# Minibinder variants against the ribonuclease P protein component

The target was the ribonuclease P protein component from Pseudomonadota.

Target sequence: MTTDPRARFPRSARVRLRVEYTRVFEGGRRLGDSLIGLHWLPGDGEPRLGLAVSRKVDPRAVGRNRIKRALRDCMRHHRAGMAGGDYVVVARPAAARATGEQIRQSFLRLLRKAGALPGPAGGGTMPAPPPSAPPSNN

Starting binder sequence: MKLEEFLESIEDPILRLTLHIILREMPLGKELYRPRILRRGNSWTVTFEADGEDYQIDIEFIQ

Here is the predicted structure of the unmutated complex.
């Protein structure tokens, strides 16, 4: 039995939900390839990852778990180098036919492309002044 | 049930955010029928009907 949401939805919660929605779709970074979609909302907190696999990707639970496991293990291995914030990875249908290695390579490539993970491809394409460039002349 | 009402009923902020992202990627109308969330540890199964089709999304959070 569900509770009536209108009776439990204060005005401050409605404003917060609209702010969260706008922040995700206007402030986040959205990237993808043939295997997965990556959404990253940069933030100060430690990296958190949500993995989503629909039955339209693989109707078998073992198949969906295989995809999630590849992404989970990859995130845990690279977590120390990932930038903070919230990440959401959505599997696409081609992931059902991809190997775990292909899925992990897609995830890492997208993370580097988004600027969330340092790496050879990402590190070599940053011509802007270094962020740790000179402190102000106090 | 409207998508906004379903999302607003979700207490966990990151689950709510994750579903915002997923559902926006789907070419769905704004009405969901029989939405349900089944939780098992750090995993959720979200089911609903939209546009005459049944959907199931497996979601897992990792720290």
């Amino acid at each position: 039995m569900t509770t009536d949401p209108r009776a439990r939805f204060p005005r401050s919660a409605r404003v917060r939900l609209r702010v969260e929605y706008t922040r995700v779709f206007e402030g986040g970074r959205r990237l993808g390839d043939s295997l997965i979609g990556l959404h990253w909302l940069p933030g100060d907190g430690e990296p958190r990852l949500g993995l989503a696999v629909s039955r339209k990707v693989d109707p078998r639970a073992v198949g969906r778990n295989r995809i999630k496991r590849a992404l989970r293990d990859c995130m845990r291995h690279h977590r120390a180098g990932m930038a903070g914030g919230d990440y959401v990875v959505v599997a696409r249908p081609a992931a059902a036919r991809a190997t775990g290695e292909q899925i992990r390579q897609s995830f890492l490539r997208l993370l580097r492309k988004a600027g969330a993970l340092p790496g050879p491809a990402g590190g070599g394409t940053m011509p802007a002044p270094p962020p740790s460039a000179p402190p102000s002349n106090n | 049930m409207k998508l906004e009402e379903f999302l607003e009923s979700i207490e966990d902020p990151i689950l709510r955010l994750t579903l915002h992202i997923i559902l926006r990627e789907m070419p769905l109308g704004k009405e969901l029928y029989r939405p349900r969330i089944l939780r098992r540890g750090n995993s959720w199964t979200v089911t609903f009907e939209a546009d005459g089709e049944d959907y199931q999304i497996d979601i897992e959070f990792i720290q």

All structures and binding outcomes here were predicted by computation, and none was measured in an assay.

## Ile57Met/Asp58Ser

We began on the binder's third strand. Ile57 only grazed the target, while Asp58 made a backbone hydrogen bond with target Val53 and a salt bridge with target Arg64. The variant ranked lower, so the starting design remained the parent sequence. Ser58 hydrogen-bonded to target Lys68 but kept neither original interaction, a plausible cost, although Met57 may have contributed.

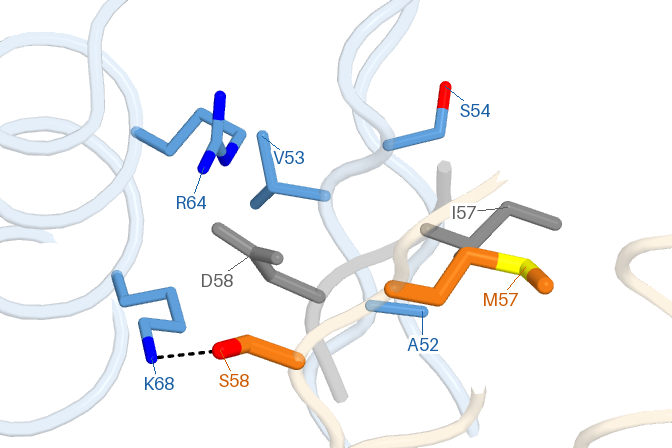
Ile57Met/Asp58Ser near target Val53, Arg64 and Lys68, with old side chains in gray, new ones in orange and target residues in blue. Only one of the repeated predictions is pictured each time, with dashes for its possible hydrogen bonds; the description keeps to bonds found in a majority of the models.

## His20Glu/Arg24Glu

His20, on the binder's second helix, rested against target Tyr21. Arg24, in the following loop, touched target Phe25 and lay near the like charge of target Arg30. Predicted affinity decreased, and the pair was dropped. Neither glutamate found a steady partner, and binder Arg16 lost its salt bridge with target Glu20. Acid may suit this aromatic patch poorly at one or both positions.

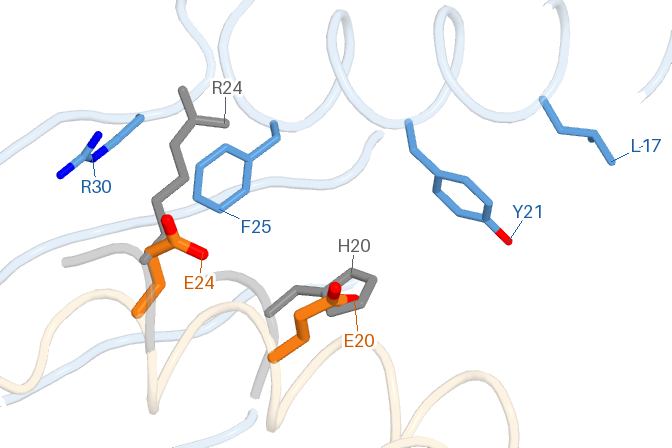
His20Glu/Arg24Glu with target Leu17, Tyr21, Phe25 and Arg30.

## Glu60Ser

On the binder's third strand, Glu60 paired its backbone with target Leu51 and formed salt bridges with target Lys68 and Arg72. Serine was predicted to be strongly deleterious and was not kept. The binder could no longer be placed reliably. Serine is short and uncharged, so the likeliest reading was that those salt bridges helped anchor the strand.

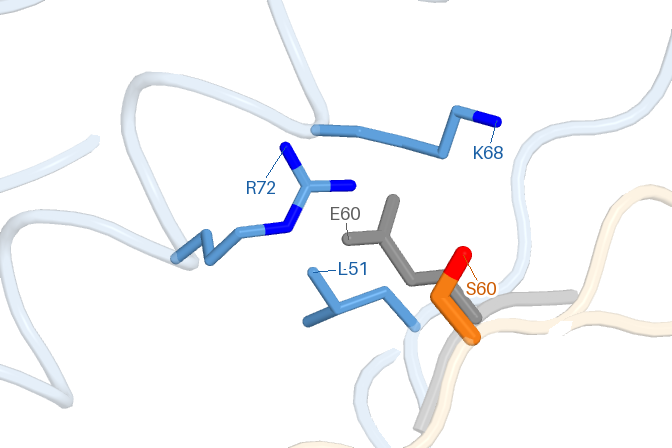
Glu60Ser with target Leu51, Lys68 and Arg72.

## Ile37Val

Ile37, on the binder's first strand, had no lasting contact with the target. Shortening it was predicted to be neutral, and the parent sequence stayed as it was. Valine was equally uninvolved in the interface.

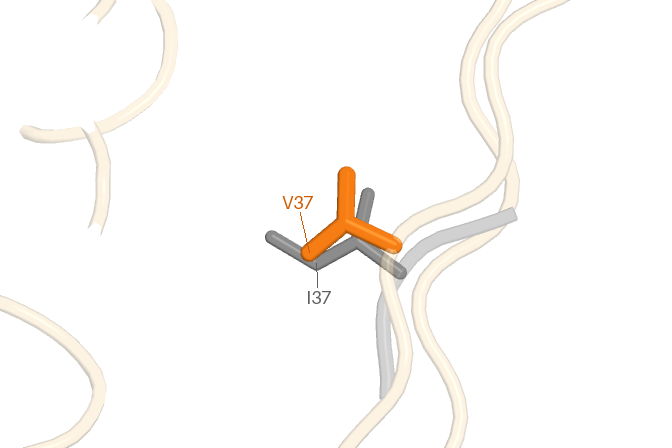
Ile37Val, with no target residue near enough to draw.

## Glu4Lys

Glu4, on the binder's first helix, just brushed target Leu17. Reversing its charge left the ranking about the same, and the edit was set aside. Lysine found no steady partner, suggesting that charge mattered little here.

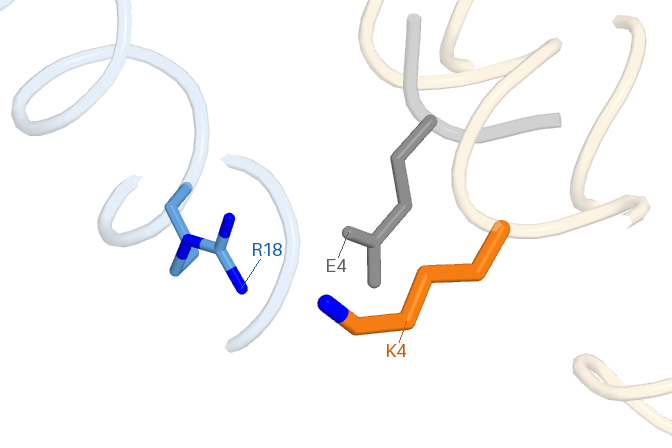
Glu4Lys with target Arg18.

## Glu25His

The binder's loop residue Glu25 touched nothing on the target consistently. With histidine, predicted affinity was essentially unchanged, and glutamate stayed. The new ring did not engage the target either.

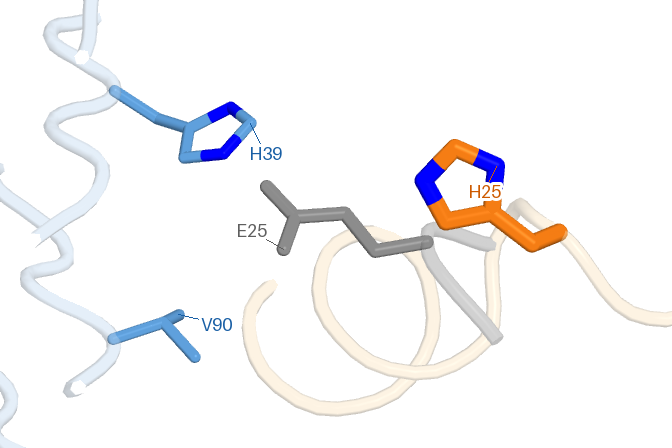
Glu25His with target His39 and Val90.

## Ile14Thr/Asp58Leu

Ile14, on the binder's second helix, lay against target Arg48, while binder Asp58 held target Val53 and Arg64. This variant ranked far lower and was discarded. It gave no dependable bound structure to inspect. Leucine cannot form the aspartate's salt bridge, which offered one explanation, but the two edits could not be separated.

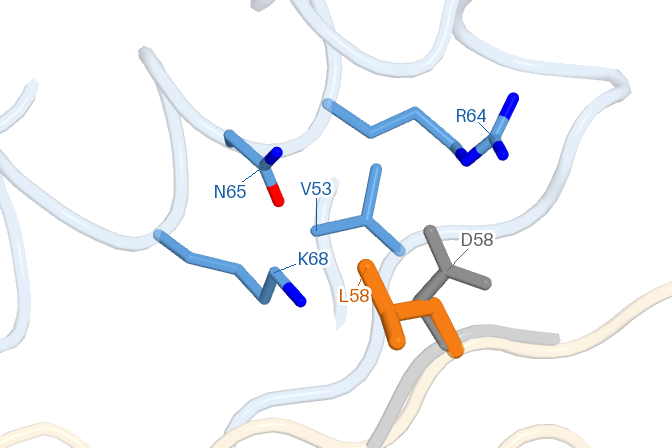
Asp58Leu, overlaid on the parent sequence's pose, with target Val53, Arg64, Asn65 and Lys68.

## Gln56His/Asp58Met

Binder Gln56 and Asp58 tied the third strand to the backbone of target Arg55 and Val53, and the aspartate also paired with target Arg64. Together the edits were predicted to be deleterious, and neither was retained. His56 still touched target Arg55 and Met58 leaned on target Lys68, but both backbone bonds and the salt bridge disappeared. Side-chain packing apparently did not compensate for a loosened strand.

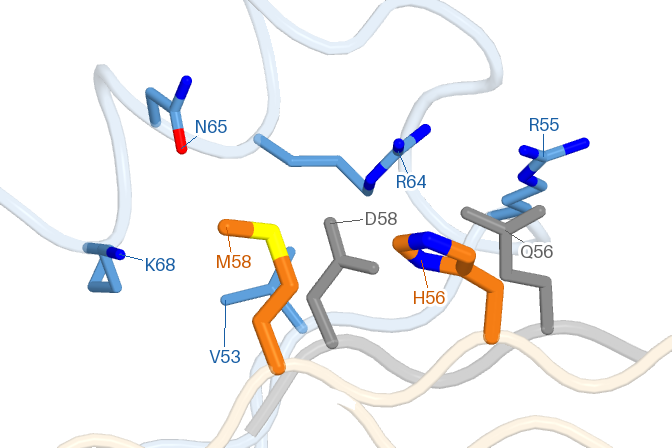
Gln56His/Asp58Met with target Val53, Arg55, Arg64 and Lys68.

## His20Lys/Glu25Met

Binder His20 touched target Tyr21, whereas binder Glu25 had no regular partner. The variant ranked below the parent sequence, which was kept. Lys20 reached target Phe25, Met25 settled against target Gly37, His39 and Val90, and binder Glu8 left target Leu17. These contacts did not readily explain the decline, though placing a charge against a nonpolar patch may have been costly.

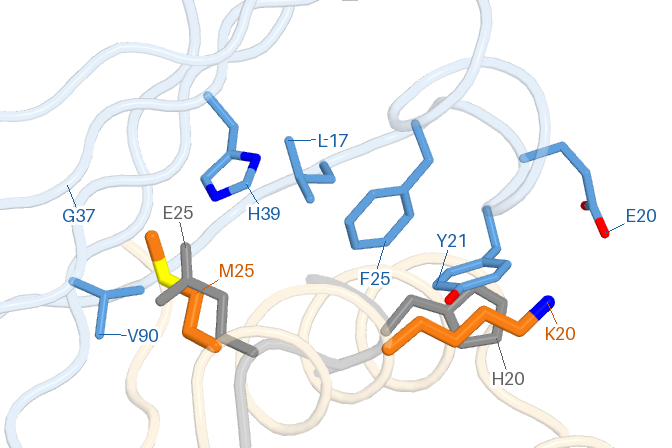
His20Lys/Glu25Met with target Tyr21, Phe25, Gly37, His39 and Val90.

## Arg24Glu

Here binder Arg24, beside target Phe25 and Arg30, was changed alone. The edit was predicted to be neutral and was not adopted. Glutamate still touched target Phe25, and removing the like-charge pairing brought no evident benefit. This pointed to His20Glu as the likelier liability in the earlier His20Glu/Arg24Glu variant.

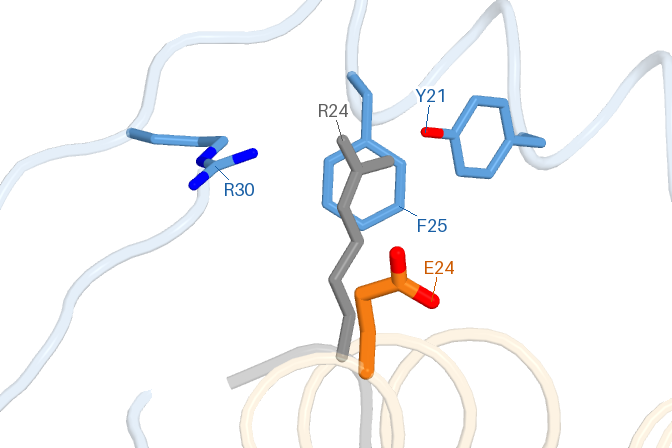
Arg24Glu with target Tyr21, Phe25 and Arg30.

## His20Met

Binder His20, against target Tyr21, was next exchanged for a flexible, nonpolar side chain. Predicted affinity increased, and this variant became the parent sequence. Met20 lay along target Glu20 and Tyr21. Binder Leu17 also gained contact with target Asp86 and Val88, and binder Ile59 with target Ala52. Methionine probably fitted the target helix without the cost of stripping water from a charge, which glutamate and lysine would have faced.

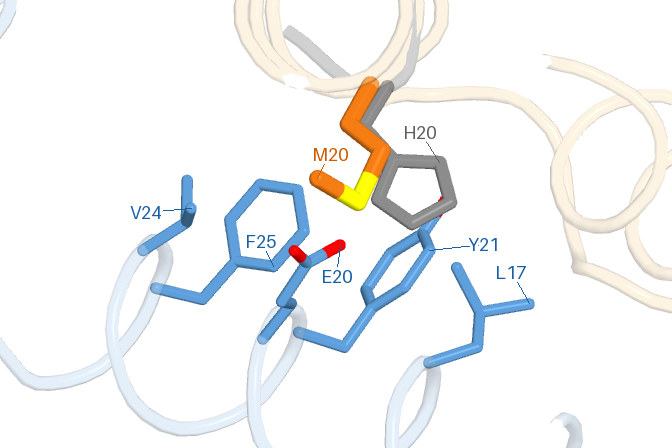
His20Met with target Glu20, Tyr21, Val24 and Phe25.

## Glu8Ile/Ile59Lys

Glu8, on the binder's first helix, touched target Arg14 and Leu17, and Ile59, on its third strand, touched target Ala52. The pair ranked lower and was not carried forward. Ile8 added target Phe9 and Ala13 to its neighbours, but Lys59 made only glancing contact, and binder Gln56 and Asp58 lost their backbone bonds to the target. Lysine may have unsettled the strand, although it was never tested alone.

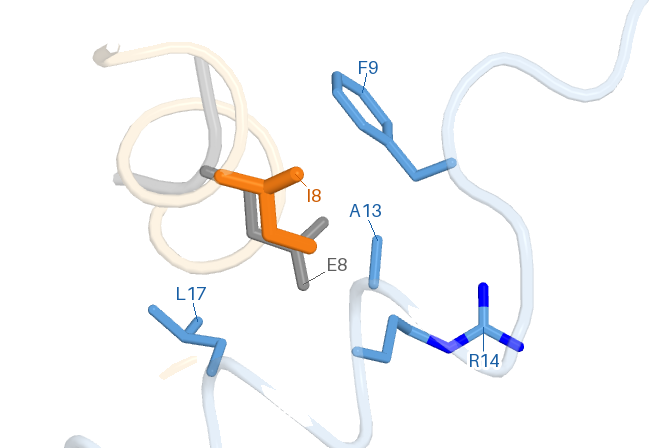
Glu8Ile with target Phe9, Ala13, Arg14 and Leu17.

## Glu4Tyr/Ile14Asp

Binder Glu4 skimmed target Arg14 and Leu17, while binder Ile14 rested on target Arg48 and Leu49. The combination was predicted to be beneficial, and both edits joined Met20 in the parent sequence. Tyr4 covered target Pro10, Ser12 and Ala13, hydrogen-bonding to the serine, and Asp14 formed a salt bridge with target Arg48. Binder Glu8 also bonded to the backbone of target Arg14, and binder Leu28 met target Phe9 and Pro10. Either the better-covered loop or the new charge pair could have accounted for the gain.

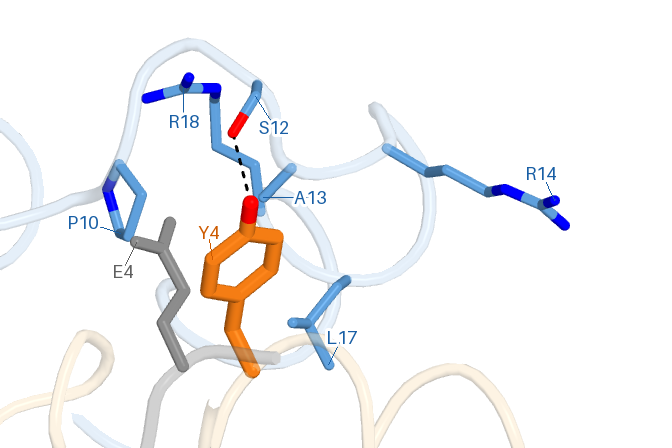
Glu4Tyr with target Pro10, Ser12, Ala13 and Arg14.

## Glu53Tyr

Glu53, on the binder's third strand, formed a salt bridge with target Lys56. The ranking hardly moved with tyrosine, so glutamate remained. Tyr53 had no steady contact, while binder Leu17 picked up target Leu41. This salt bridge therefore seemed dispensable.

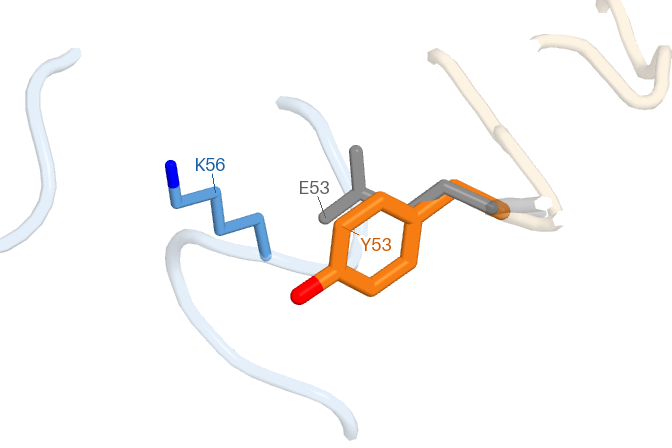
Glu53Tyr with target Lys56.

## Ile21Gln/Asp58Tyr

Ile21, on the binder's second helix, sat among target Val24, His39 and Val88, and binder Asp58 engaged target Val53 and Arg64. Predicted affinity decreased sharply, and the parent sequence stood. Gln21 lost target Val88. Tyr58 kept the backbone bond but lay against target Lys68, whose salbridge with binder Glu60 vanished along with the one to target Arg64. A polar group in a hydrophobic patch and weaker charge pairing could both have contributed.

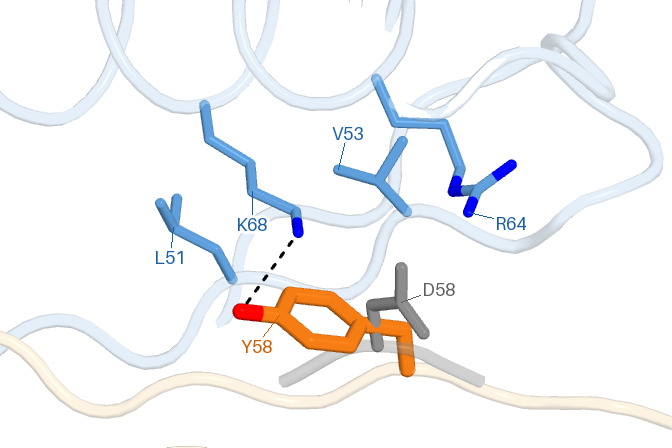
Asp58Tyr with target Leu51, Val53, Arg64 and Lys68.

## Arg24Ala

Binder Arg24 now lay against target Arg30, despite their shared charge. Trimming it to alanine was predicted to be neutral, and the edit was left out. Ala24 touched target Phe25, so the long side chain appeared to offer little net advantage.

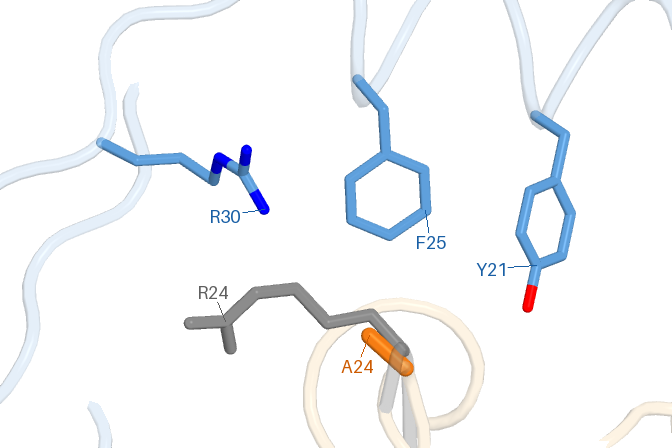
Arg24Ala with target Tyr21, Phe25 and Arg30.

## Asp14Asn/Arg24Ser

These edits removed two binder charges, that of Asp14, paired with target Arg48, and that of Arg24, beside target Arg30. The variant ranked about level with the parent sequence and did not replace it. Asn14 scarcely reached target Arg48, while Ser24 touched target Phe25 and hydrogen-bonded to target Arg30. Unless serine offset a loss, the salt bridge mattered little, hinting that Tyr4 had supplied more of the earlier gain.

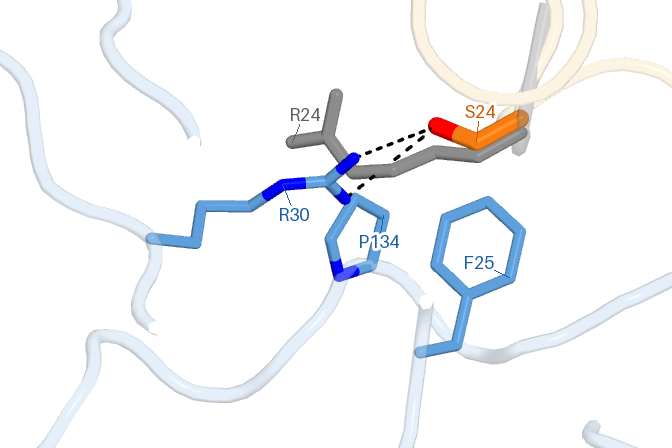
Arg24Ser with target Phe25, Arg30 and Pro134.

## Phe61Trp

Phe61, on the binder's third strand, touched only target Gly50. With tryptophan the variant ranked higher, and the edit was kept. Trp61 spread across target Arg48, Leu49, Gly50, Asp86 and Val88. Binder Leu17 gained target Leu41 and Val88, although binder Thr18 and Ile22 lost target Val88 and Ala52, respectively. Glycine leaves open space on a sheet's face, and the larger ring probably filled it better.

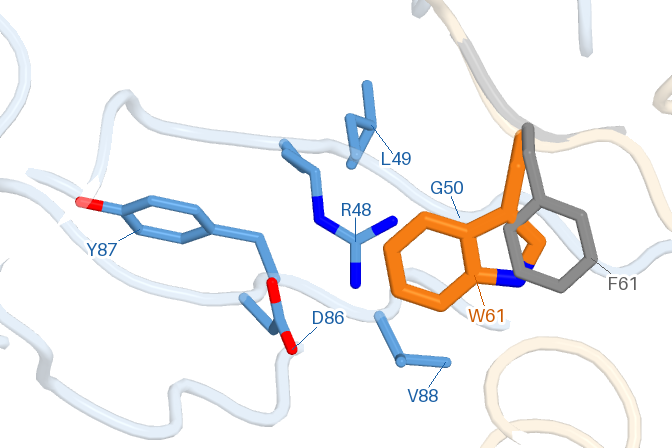
Phe61Trp with target Arg48, Leu49, Gly50, Asp86 and Val88.

## Glu4Tyr/Ile14Asp/His20Met/Phe61Trp

The best design overall carried these accumulated edits. It ranked far higher than the start, and its interface was predicted with confidence.

Final binder sequence: MKLYEFLESIEDPDLRLTLMIILREMPLGKELYRPRILRRGNSWTVTFEADGEDYQIDIEWIQ

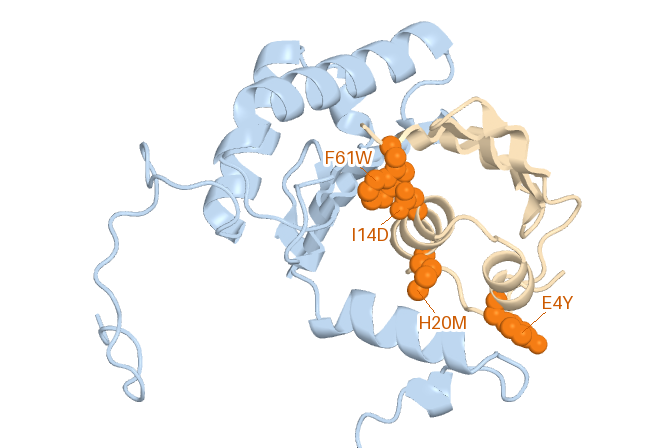
The final complex, with the target in pale blue, the binder in pale orange and side chains that differ from the start as orange spheres.

What, then, did this target want? The predictions favored a binder strand whose positions 56, 58, 60 and 62 paired with the backbone of target Arg55, Val53, Leu51 and Leu49. Along it they favored acids at 58 and 60, facing target Arg64, Lys68 and Arg72, a nonpolar residue at 59, and a large aromatic ring at 61, over target Gly50.

On the binder's helices, they favored methionine at 20 and hydrophobic residues at 17 and 21, against the patch around target Tyr21, Val24 and Val88. Tyrosine at 4, on the target loop around Pro10, was favored together with aspartate at 14, whose charge seemed optional. Binder positions 24, 25, 37 and 53 tolerated the single edits tried.

The predictions argued most directly against losing binder Glu60. Replacing binder Asp58, putting a charge at 20 or 59, and making 21 polar also looked best avoided, though each was seen only alongside another edit.